# Design review: a minibinder for a bacterial antibiotic biosynthesis monooxygenase

Target monooxygenase: MADEIAYAPGQVVTVFRSRVRPEAEAEFRALAVEMRAAAEAMPGFVDYKVYVAEDGERVSVIVFATAEHQRAWRDDPRHQEAQKAGRDRFYSAYSMQISTCTDAWSFGPR

Starting binder, 81 residues: SSEEEERIIRAIRILLALVKSGKIRDSPLIASIYATFVKLYAQSPSDNVAETAFAAAYELYKRMTPEERAEARRIVRRLLQ

Backbone model:
Amino acid sequence: MADEIAYAPGQVVTVFRSRVRPEAEAEFRALAVEMRAAAEAMPGFVDYKVYVAEDGERVSVIVFATAEHQRAWRDDPRHQEAQKAGRDRFYSAYSMQISTCTDAWSFGPR
Amino acid sequence: SSEEEERIIRAIRILLALVKSGKIRDSPLIASIYATFVKLYAQSPSDNVAETAFAAAYELYKRMTPEERAEARRIVRRLLQ
């Protein structure tokens, strides 16, 4: 599936940057497994990948086919509960950008 | 050590395969295997072990029943206290 991901205009790309408190790392990682599976099961899910920057910042990129799909994920009770846990306990810093893709093209498998 | 990492990674892969093939069907055992993978992902000092454990946990989670997921959550909570 990753080899066949097709990015296209109109998709909604969410970039979430965060730094996890050391004492919360274990709980955060356990919840991350559940949230990856929940997101993948949502209608319109396209892609989800996490990167760790050289300075340790985590960056996740999640793509949904349409704005309506992304809003359904935003409003999902399981996701909202996880986001509250993050705000209250996990993150020492975070930021979020939600954008609509205007152009896309690619080469080779990911 | 590199040998220890390889043993752990092989064990993760074997356990995942046994669940996927149906050779392990016992729900409490499946929940425990999942919880162990989550613990390894959360706490292993080896990036290779942690990444292998995450992938395996993710695959198991997708196949687990709601009851198995609930049990697994209880086990994970206890293991990570």

The site was a helical stretch of the target, with A26, A30, V33 and A37 forming a nonpolar strip bordered by the charged R29, E34, R36 and E40. The binder faced it with helices 2, 3 and 4. All structures and binding changes here were computed, and none was confirmed by measurement. Each design was compared with the parent sequence, meaning the best one up to that point.

## 1. F54->E + Y61->F

In binder helix 3, F54 lay against target V33 and R36, and Y61 against E34 and A37. The predicted effect of these swaps was improved engagement, and both were carried forward.

F61 kept the tyrosine's contacts, suggesting that the hydroxyl was dispensable, while E54 had no steady partner in this model. The contacts did not explain the gain, and neither swap could be credited alone.

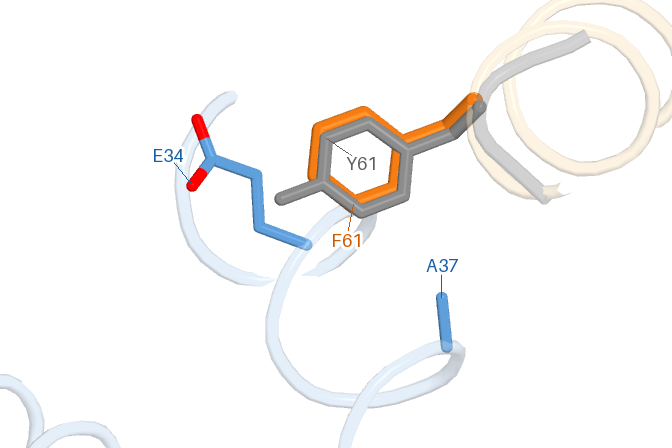
Y61->F beside target E34 and A37, with the old side chain gray, the new one orange and target residues blue. Each close-up shows one of several predicted models, with close polar atoms joined by dashes; the description keeps to bonds found in a majority of the models.

## 2. A57->Y

Binder A57, in helix 3, rested on target V33. The tyrosine variant was predicted to bind less tightly than the parent sequence and was dropped.

It gave no reliable pose, so its contacts were unknown. A bulky ring probably could not fit where a methyl group had met the target.

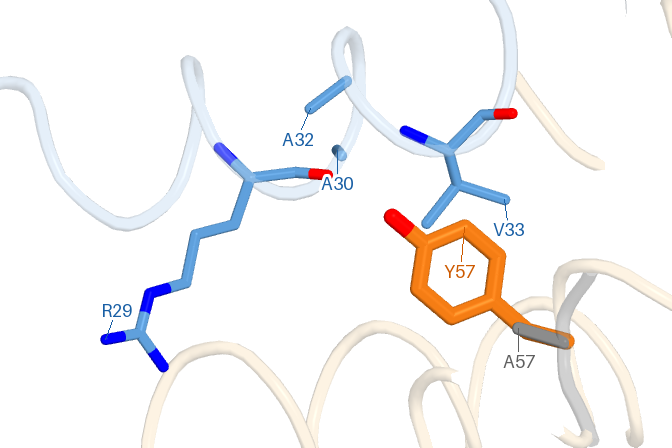
A57->Y laid onto the earlier design's pose, near target R29, A30, A32 and V33.

## 3. A57->L

Leucine was tried at the same contact with target V33. Predicted affinity turned out much lower, and A57 stayed.

Again the binder could not be placed with confidence. Leucine is nonpolar and would ordinarily suit a valine neighbor, so both results at position 57 pointed to a shortage of room.

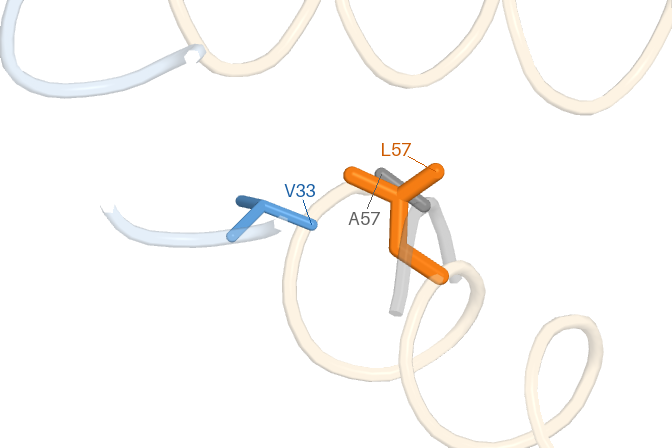
A57->L beside target V33.

## 4. Y58->V

Binder Y58, in helix 3, lay against target R36 and A37 and hydrogen-bonded to E40. Valine was predicted to improve binding greatly, and this design became the parent sequence.

V58 gave up the hydrogen bond, kept R36 and A37, and added V33. In helix 2, binder A42 also gained contact with target R29. The compact side chain may have let the helices settle closer, outweighing the lost polar bond.

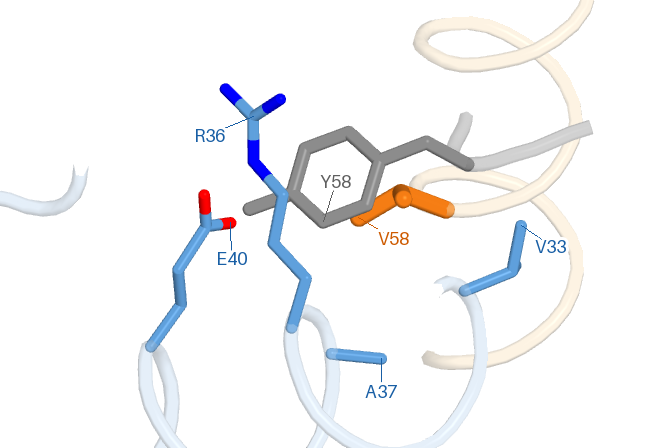
Y58->V among target V33, R36, A37 and E40.

## 5. V38->A + V58->I

Binder V38, in helix 2, covered target A30, while V58 met V33, R36 and A37. With both swaps applied, the association was expected to weaken sharply, so the valines were retained.

No dependable pose emerged. Alanine may have left a gap over A30, or isoleucine may have crowded a snug site, but the pair could not separate these possibilities.

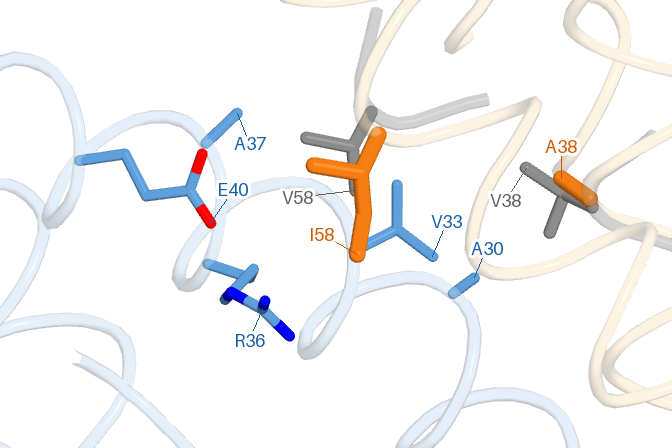
V38->A + V58->I with target A30, V33, R36, A37 and E40.

## 6. F37->A

Binder F37, in helix 2, had no steady contact with the target. Relative to the parent sequence, alanine left the predicted association about the same and was not adopted.

The alanine made no steady contact either. Although next to V38 in sequence, the ring apparently added little to the interface.

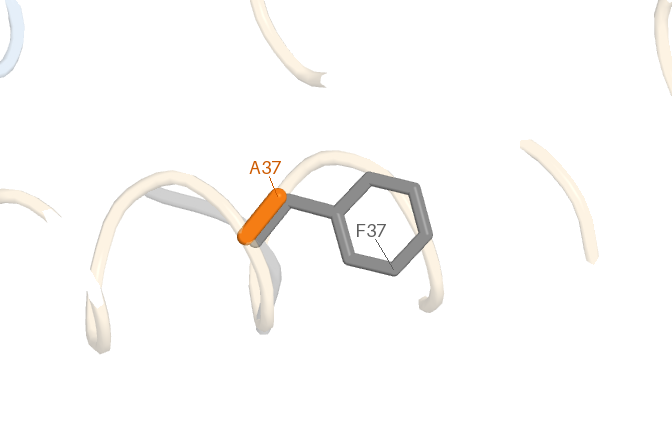
F37->A, with no target residue close enough to draw.

## 7. P28->S

Binder P28, in helix 2, lacked a steady target partner. Modelled engagement with serine was comparable, and the proline stayed.

Serine also remained off the interface. It allows more backbone freedom than proline, but that seemed to matter little here.

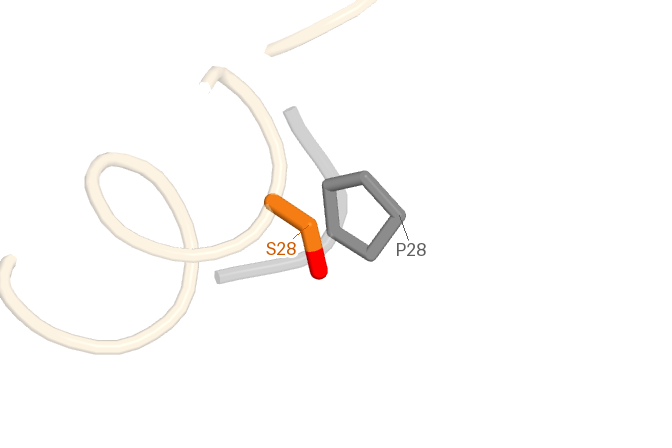
P28->S, with no target residue nearby.

## 8. A53->G

Binder A53 sat in helix 3 without consistently touching the target. The glycine variant was predicted to bind about as tightly as the parent sequence, which was kept.

G53 gained no contact. Glycine tends to destabilize helices, but any such cost was not evident in this comparison.

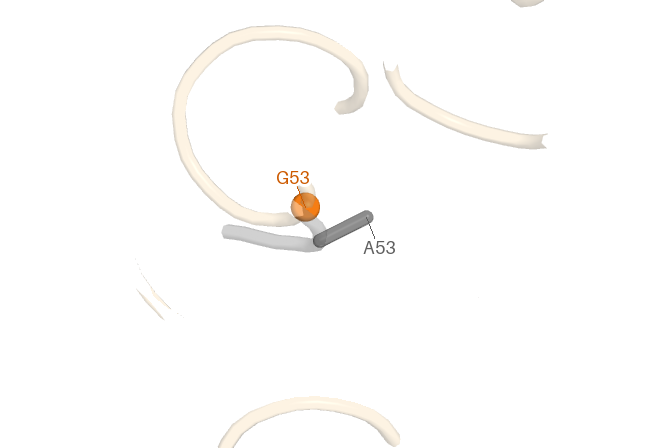
A53->G, with no target residue in drawing range.

## 9. E54->R + K62->Y

In the parent sequence as it now stood, binder E54 formed a salt bridge with target R36. K62, further along helix 3, lay against A37 and E40 and formed a salt bridge with the latter. Computed affinity after the swaps turned out far lower, and both were discarded.

R54 put a positive charge close to R36, while Y62 kept only A37. Repulsion and the lost charge pairs were likely causes, though each swap's share was unknown.

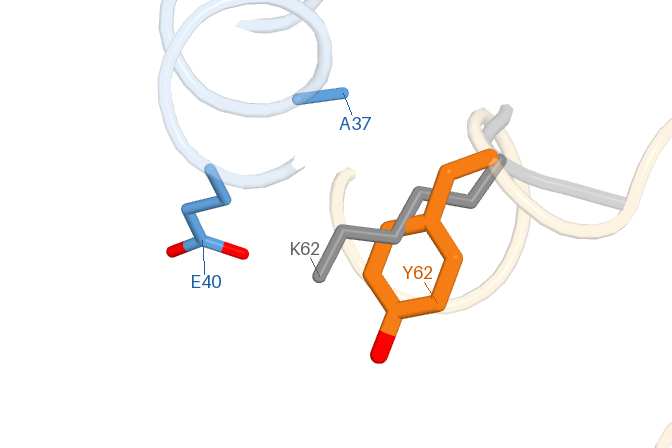
K62->Y beside target A37 and E40.

## 10. Q43->L + A70->E

Neither binder Q43 in helix 2 nor A70 in helix 4 touched the target steadily. Together the swaps were predicted to leave binding essentially alone, and they were not kept.

Neither the added nonpolar surface nor the new charge found a target partner, which probably explained the lack of effect.

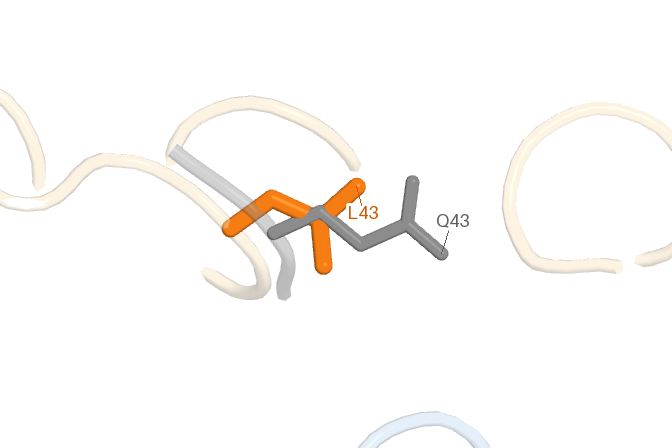
Q43->L, with no target residue near enough to show.

## 11. E54->D + L80->F

Binder E54 paired with target R36, and L80 in helix 4 rested on A26. With these swaps, the association was expected to weaken greatly, so the parent sequence stood.

D54 still formed the salt bridge and F80 still met A26, so the contacts did not account for the loss. The shorter acid or the bulkier ring may have strained the fit, but neither was tested alone.

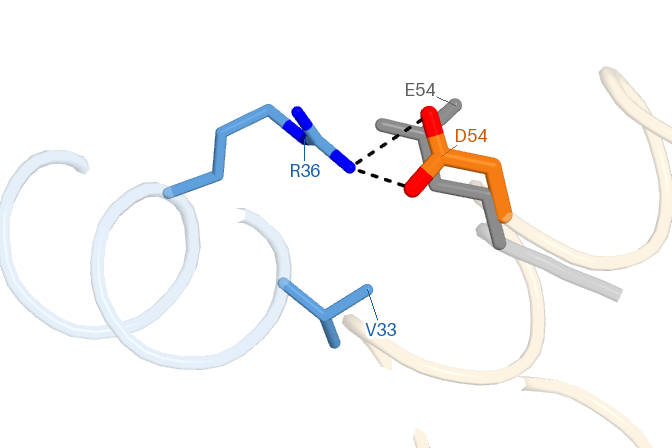
E54->D near target V33 and R36.

## 12. R73->K

Binder R73, in helix 4, both lay against target E34 and formed a salt bridge with it. Lysine weakened the predicted association relative to the parent sequence and was dropped.

K73 preserved the salt bridge but lost the packing. Arginine's broad guanidinium group apparently supplied a fit that positive charge alone did not.

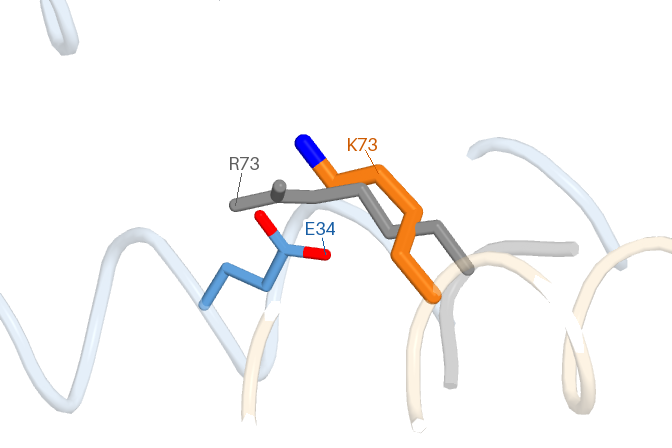
R73->K beside target E34.

## 13. R73->P

Proline was next to replace the binder arginine paired with target E34. Predicted engagement was greatly reduced, and R73 remained.

P73 hardly reached E34 and offered no charge. Losing both salt bridge and packing would fit a larger penalty than lysine's, and proline may also have distorted helix 4.

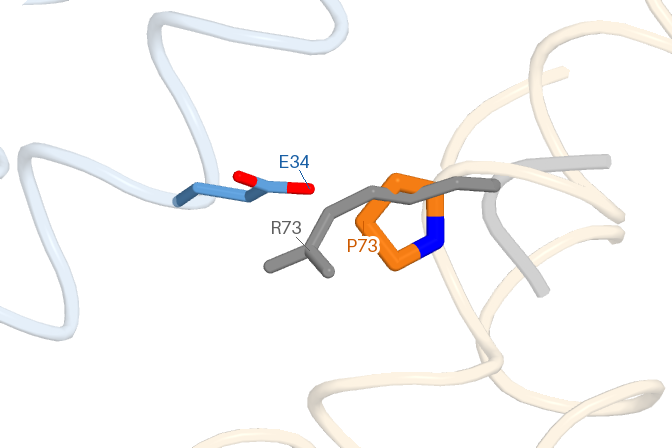
R73->P near target E34.

## 14. F61->N

Binder F61 lay across target E34 and A37. The asparagine variant was predicted to bind about as tightly as the parent sequence, and F61 was retained.

N61 touched only A37. Since a smaller polar residue served about equally well, the ring and its contact with E34 appeared nonessential.

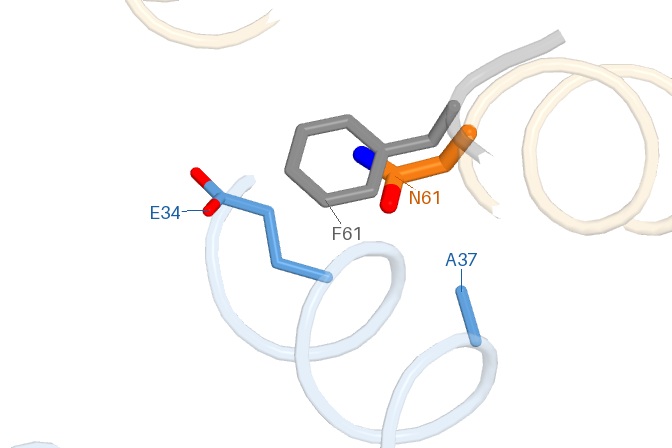
F61->N beside target E34 and A37.

## 15. F61->M + R73->Q

Binder F61 and R73 both contacted target E34, with F61 also covering A37. Predicted affinity following the swaps turned out much lower, and neither was kept.

M61 held only A37, and Q73 made a hydrogen bond to E34 in place of the salt bridge and packing. Earlier single swaps made the loss of arginine the likelier cause, although a contribution from methionine could not be excluded.

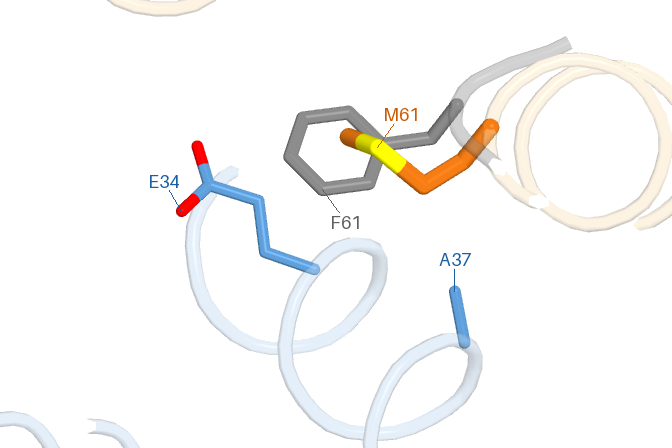
F61->M beside target E34 and A37.

## 16. A42->Y + V58->M

Binder A42 sat against target A26 and R29, and V58 against V33, R36 and A37. The pair was predicted to worsen binding greatly and was set aside.

The model found no trustworthy pose. Both swaps enlarged a closely packed side chain, so crowding was plausible at either position or both.

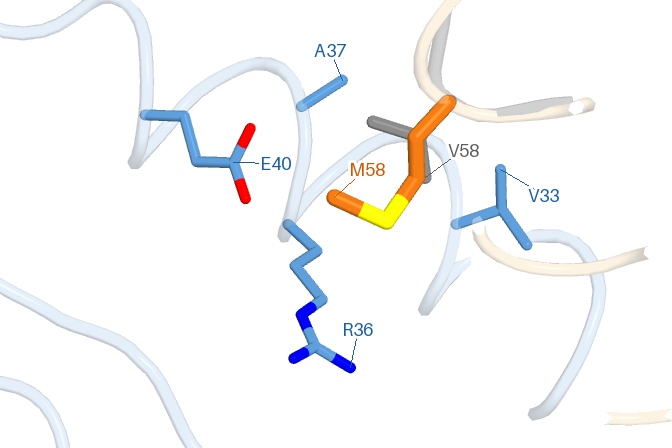
V58->M among target V33, R36, A37 and E40.

## The best design and what the target favors

The best was design 4, carrying F54->E + Y61->F + Y58->V. It had a confidently modelled interface and was predicted to bind far better than the starting binder.

Final sequence: SSEEEERIIRAIRILLALVKSGKIRDSPLIASIYATFVKLYAQSPSDNVAETAEAAAVELFKRMTPEERAEARRIVRRLLQ

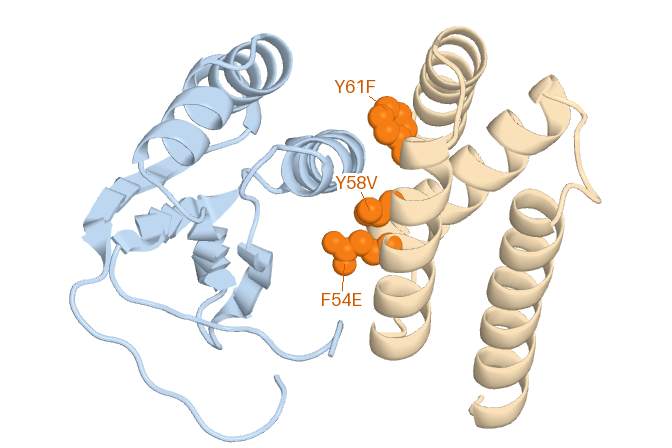
The whole final complex, with the target pale blue, the binder pale orange and side chains that differ from the start as orange spheres.

The predictions favored compact nonpolar side chains over the target's alanine and valine strip, most clearly binder A57 and V58 against V33. Binder V38 over A30, and A42 and L80 over A26, completed this surface, though they were changed only in paired swaps. Binder Y34 and Y41 also covered V33, and Y41 made a backbone hydrogen bond with R29, but neither was varied.

Along the border, the predictions favored opposite charges: binder E54 for R36, K62 for E40 and, best supported, R73 for E34, where even lysine fell short. Position 61 accepted phenylalanine or asparagine, and the swaps tried at 28, 37, 43, 53 and 70 made little difference.

The predictions argued against bulk at binder positions 57 and 58 and against replacing R73. Less certainly, they disfavored a positive charge facing target R36 and assuming that a similar side chain would preserve the fit.